Editing a minibinder against a mycobacterial YciI family protein

A methionine at the start of a short helix, just past a loop with adjacent prolines, marks this site on a YciI family protein from an unclassified Mycobacterium. All structures and binding outcomes here were computed, and none was tested by experiment.

Target: MTVLPPELQQLEARMAKIPLFAIVMHATDKFQSPPTMQGAALLAKHLRYLLDLEDQNRLLAAGPLDRDAGGPVDGIAIIRADCREEAEAIAANEPLHKAGWRANTVRSWELNMGALTPAARAACEAAR

Starting binder, 63 residues: DYTPEEIREELYRGILEASGDPDEAREITENLLRGYPNRGQSGWAYLMFLMMMAVLILEERRR

That methionine is target M37, and the prolines are P34 and P35. The binder began with its third helix across this region. Its W44, L47, M48 and M51 lay against target P35, as did Y2, while its I15, M51, A54 and V55 gathered around target M37. Binder M52 rested on target L43, A44 and L47, and binder E59 formed a salt bridge with target R48. The starting design was the first running best.

Mutant 1. I15E with E59D was a far poorer predicted binder than the start. No reliable pose emerged, so the new contacts are unknown. The first edit put a charge where the binder's first helix had met target M37, and the second shortened the acid that had reached target R48. Either could have been responsible.

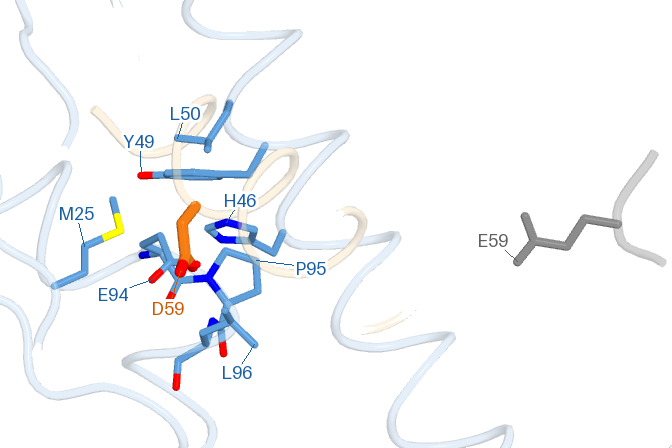
E59D laid onto the earlier pose, with the old side chain gray, the new one orange and target residues, including H46, Y49 and E94, blue. Dashes in these pictures mark polar contacts in a single prediction; the text goes by what most predictions agree on, which may be fewer bonds.

Mutant 2. G14V with V55K also gave a far poorer predicted binder, again without a dependable pose. Binder G14 had only grazed target M37, whereas V55 had sat against target M37, A40 and A41. A long, charged lysine plausibly suited that nonpolar patch badly, though added bulk at position 14 could also have interfered.

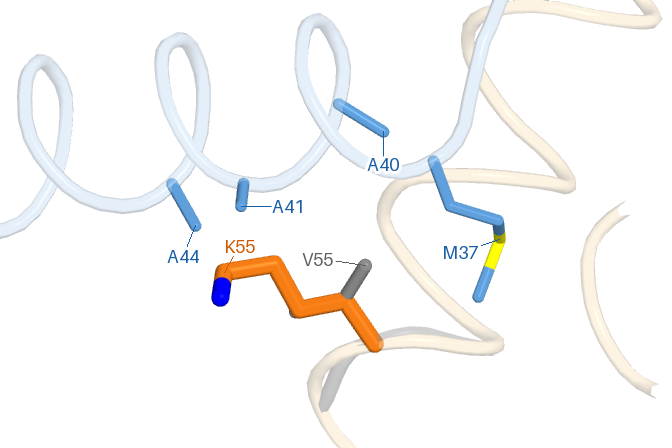
V55K laid onto the earlier pose, near target M37, A40, A41 and A44.

Mutant 3. A18E left predicted binding about the same. The glutamate lay against target M37, which the alanine had scarcely reached, but the extra contact brought no evident benefit. The start remained the running best.

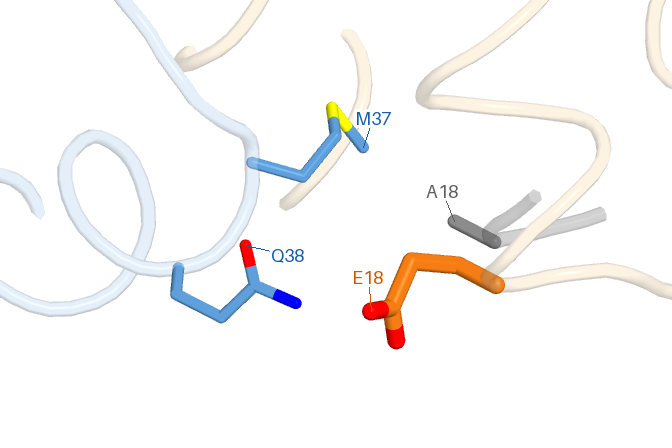
A18E beside target M37 and Q38.

Mutant 4. Y2I with V55A made a much poorer predicted binder. Isoleucine in the binder's N-terminal loop did not keep the tyrosine's contact with target P35. Alanine at 55 still touched target A41 but fell short of M37 and A40. Binder W44 also lost its hydrogen bond to the target S33 backbone. Thinner nonpolar coverage probably mattered, but the cost cannot be divided between the edits.

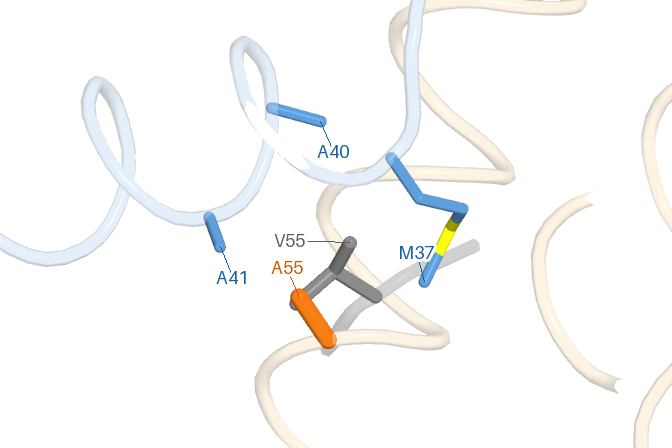
V55A with target M37, A40 and A41.

Mutant 5. M48Y with M51K was a better predicted binder. In the binder's third helix, tyrosine kept the methionine's contacts with target P35, A40, L43 and W101, added G39, and hydrogen-bonded to the Q32 backbone. Lysine stayed against target T36 and M37 and hydrogen-bonded to the P35 backbone. A lysine can offer both a hydrocarbon stem for packing and an amine for an exposed carbonyl, which may explain the fit. Binder W44 lost its bond to target S33 but reached target G71 and P72. Both edits entered the running best.

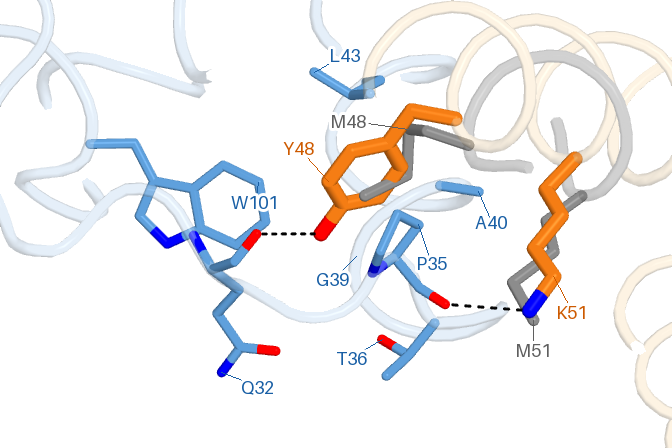
M48Y and M51K among target Q32, P35, T36, A40, L43 and W101.

Mutant 6. A18E with A45E produced a poorer predicted binder than mutant 5. Binder E18 again met target M37. E45, like the alanine before it, only brushed target R67 and formed no salt bridge, while binder Q41 lost its hydrogen bond to that arginine. Since A18E alone had been neutral in the starting design, A45E was the likelier cause.

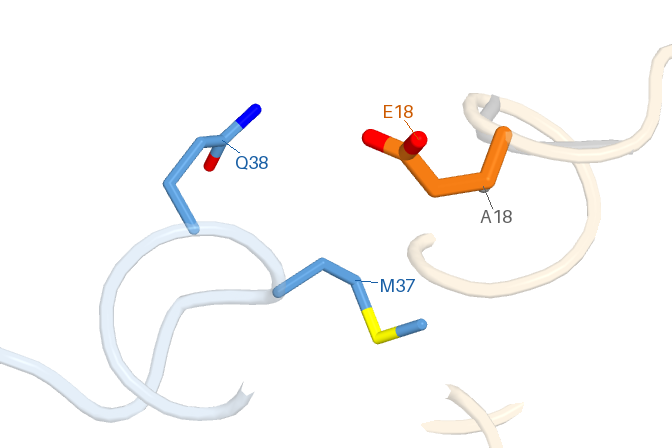
A18E near target M37 and Q38, with the old binder laid onto the new pose.

Mutant 7. Y48F, K51I and L56S together yielded a far poorer predicted binder, with no trustworthy pose. The edits removed the hydroxyl and amine that could bond to the target backbone at Q32 and P35, along with the leucine covering target A44. Their separate effects could not be resolved.

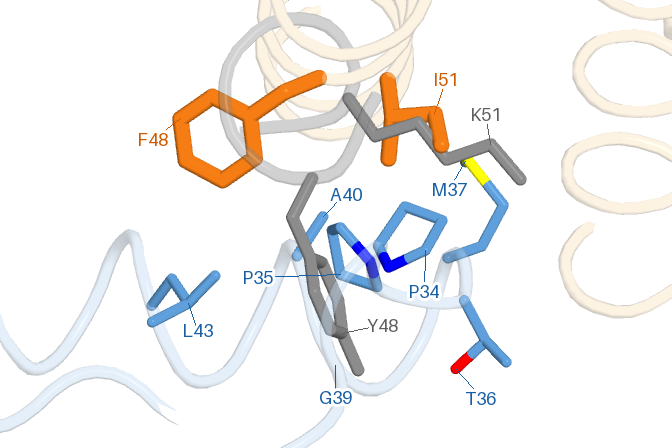
Y48F and K51I with target P34 through M37, G39, A40 and L43.

Mutant 8. P4E with A45E was a poorer predicted binder. Position 4, in the binder's first helix, stayed clear of the target with either residue. E45 again hardly touched target R67, and binder Q41 again lost its bond to it. The repetition pointed to A45E: a nearby opposite charge apparently did not ensure a useful pairing.

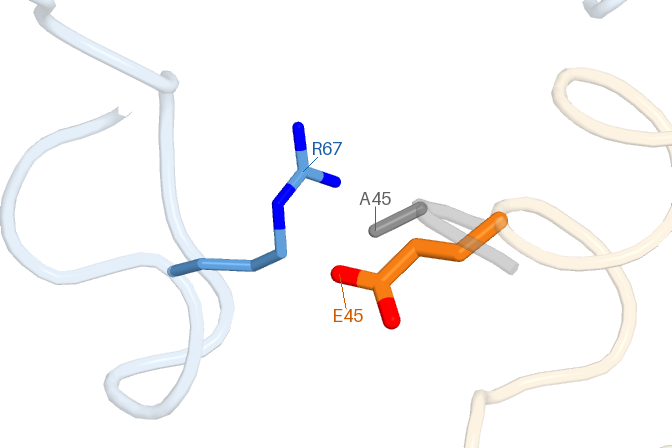
A45E beside target R67.

Mutant 9. With I15V alone, the design became a better predicted binder. Both side chains only skimmed target M37, so local contacts do not explain the gain. Elsewhere, binder S42 formed a backbone-to-backbone hydrogen bond with target R67, perhaps through a small shift in how the binder settled. I15V was carried into the running best.

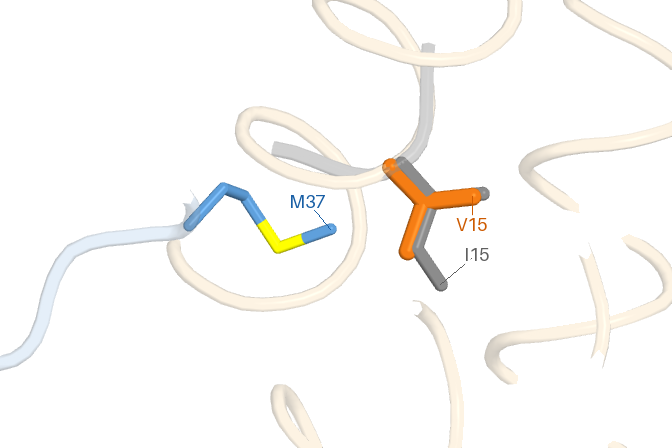
I15V near target M37.

Mutant 10. N38P with S42N gave a poorer predicted binder than mutant 9. Both edits lay in the loop before the binder's third helix, where position 38 stayed off the target. N42 retained the serine's contact with target G70 but lost the backbone bond to R67, and binder Q41 let go of that arginine too. Either edit might have reshaped the loop.

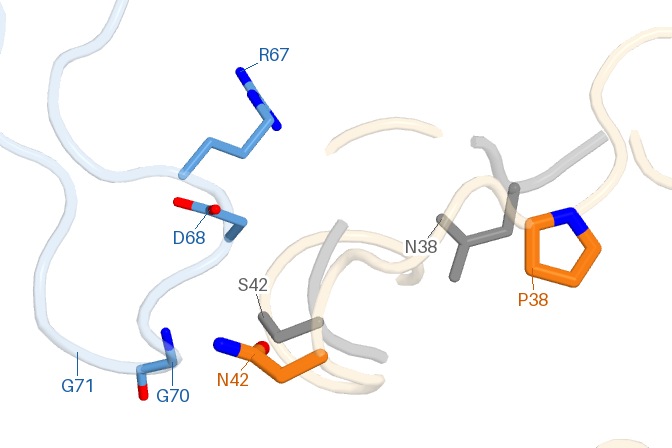
S42N and N38P with target R67, D68, G70 and G71.

Mutant 11. Y2A with E59T was a much poorer predicted binder and could not be placed reliably. Alanine removed the ring that had rested on target P35, and threonine removed the charge paired with target R48. Both ends of the interface changed at once, so neither edit could be singled out.

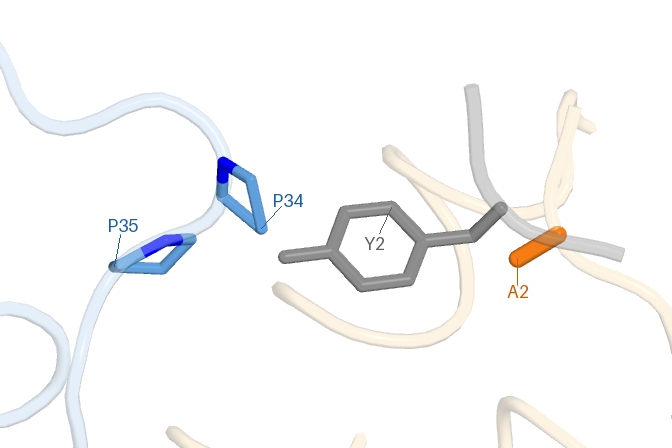
Y2A near target P34 and P35.

Mutant 12. Y48M with K51L proved a far poorer predicted binder. Methionine kept target P35, A40 and L43 but gave up F31, G39 and the bond to the Q32 backbone. Leucine lay against target P35, T36 and M37 but could not replace the lysine's hydrogen bond. Binder A54 and V55 regained target M37, while Q41 and S42 lost target R67. More nonpolar contact around target M37 evidently did not compensate.

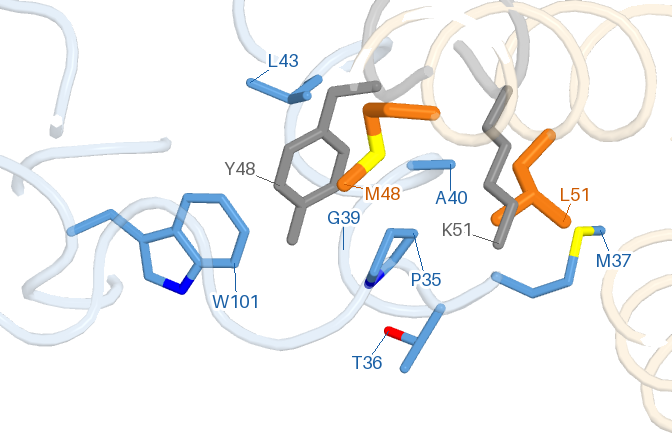
Y48M and K51L among target P35, T36, M37, A40, L43 and W101.

Mutant 13. P4E, A45S and Y48M combined to give a better predicted binder than mutant 9. Binder E4 stayed away from the target. S45 settled against target R67 and hydrogen-bonded to its backbone, which alanine had not done. M48 kept the tyrosine's contacts with target F31, P35, G39, A40 and L43, and binder W44 took over bonding to the target Q32 backbone. Binder Y2 moved from target P35 to P34, joined by E10. No edit was isolated, but methionine's fit here cast suspicion on K51L in mutant 12. All three were carried forward.

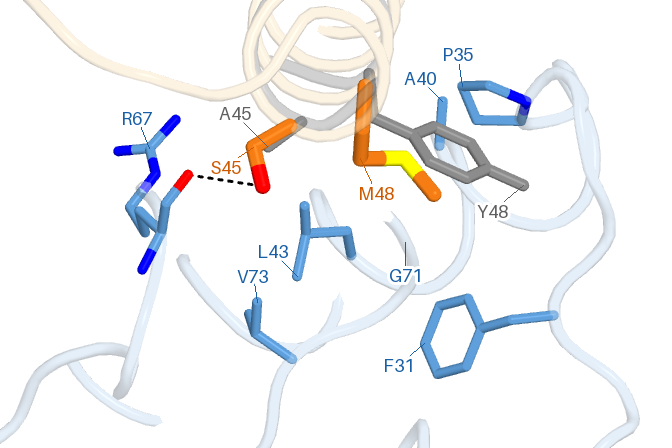
Y48M and A45S with target F31, P35, A40, L43, R67 and V73.

Mutant 14. S42L made a far poorer predicted binder than mutant 13. The serine had hydrogen-bonded to the backbones of target R67 and A69, whereas leucine made no lasting contact. Binder Q41 lost target R67, and binder W44 lost a bond to target S33. Together with mutant 10, this suggested that the binder's loop needed a small polar residue here.

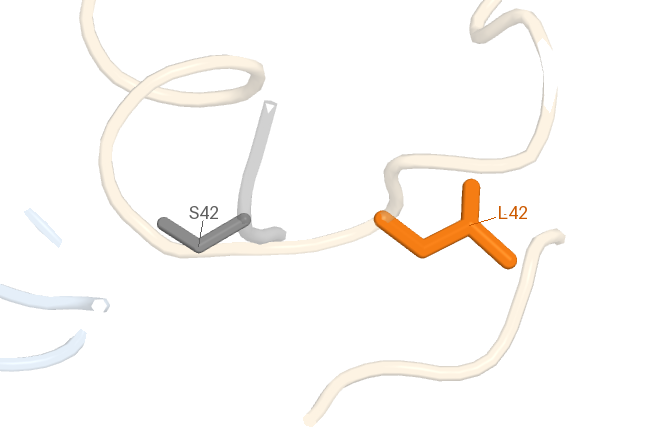
S42L with the old binder laid onto the new pose and no target residue close enough to be drawn.

Mutant 15. S45F was a poorer predicted binder. The ring reached target P64, R67 and V73, but the serine's bond to the R67 backbone disappeared, as did the bonds from binder S42 to target R67 and A69. As with glutamate, a larger side chain here seemed to disturb the neighbouring hydrogen bonds.

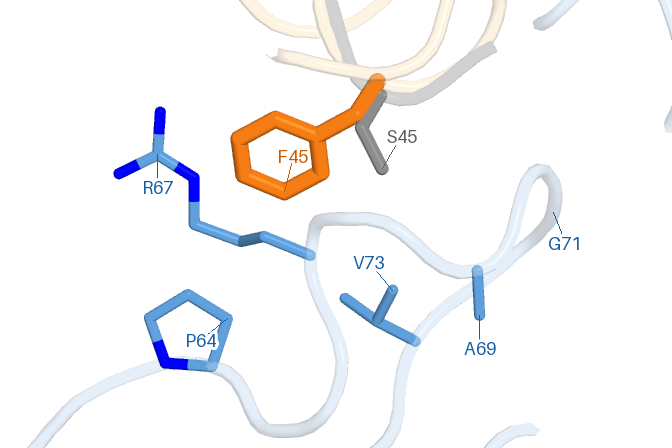
S45F among target P64, R67, A69, G71 and V73.

Mutant 16. L56F also gave a poorer predicted binder. Late in the binder's third helix, phenylalanine kept the leucine's contact with target A44 and added R48. Yet binder S42, far away, lost its bonds to target R67 and A69. The bulkier ring may have tilted the helix enough to loosen that loop.

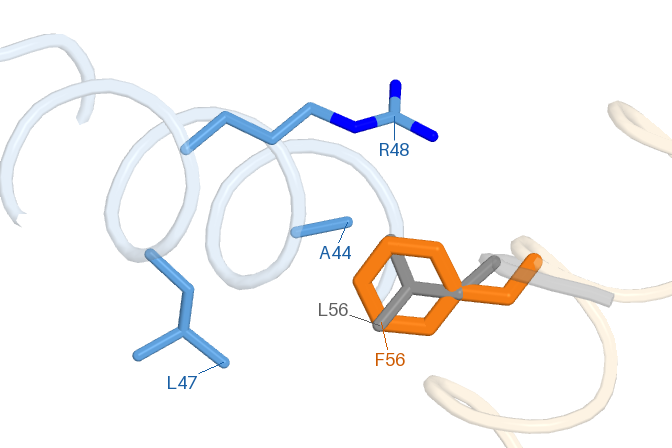
L56F with target A44, L47 and R48.

Mutant 17. E10A resulted in a far poorer predicted binder. The glutamate, in the binder's first helix, had leaned on target P34, and alanine did not reach it. Binder Y2 lost that proline as well, and binder Q41 lost target R67. The long side chain may have steadied this edge, although the local contacts hardly explain so large a drop.

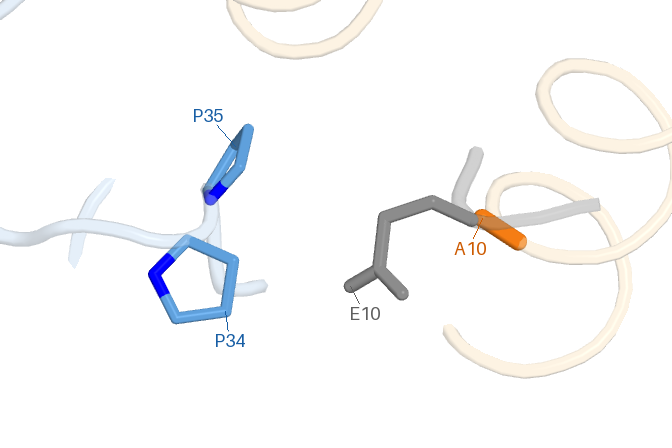
E10A near target P34 and P35.

Mutant 13 was the best overall, a far better predicted binder than the start, with a confidently modelled interface. It carried P4E, I15V, A45S and M51K, with position 48 back at methionine.

Final binder: DYTEEEIREELYRGVLEASGDPDEAREITENLLRGYPNRGQSGWSYLMFLKMMAVLILEERRR

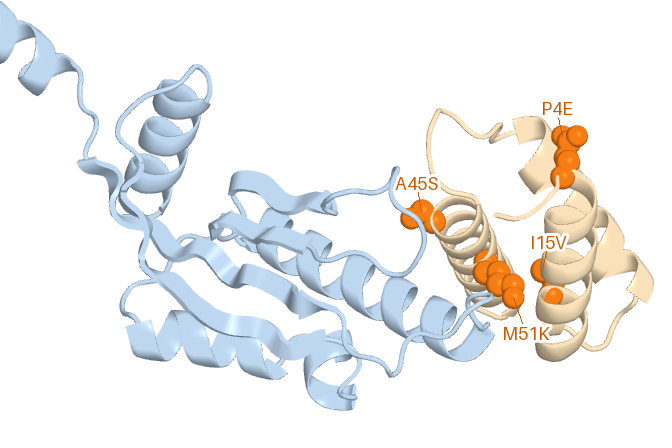
The final complex, with the target pale blue, the binder pale orange and side chains that differ from the start as orange spheres.

The predictions favored a nonpolar helix face bordered by hydrogen bonds to the target's loop backbones. Binder W44, L47 and M48 covered target P35, while M52, V55 and L56 followed the target helix from A40 to L47. Of these, W44, L47 and M52 were never varied. Position 48 accepted methionine or tyrosine, and 56 did better with leucine than phenylalanine.

At the borders, the models favored small polar serines at binder 42 and 45, holding the target R67 loop alongside Q41, and a lysine at 51 bonded to the target P35 backbone. They also favored glutamate over alanine at binder 10, beside target P34, and valine over isoleucine at 15. Binder Y2, V55 and the E59 salt bridge to target R48 looked worth keeping, though each was replaced only in combination.

The predictions argued against larger side chains at binder 42 or 45, including an acid at 45 beside target R67, and probably against a purely nonpolar residue at 51. Added contact repeatedly failed to pay when the hydrogen bonds to the target R67 loop were lost.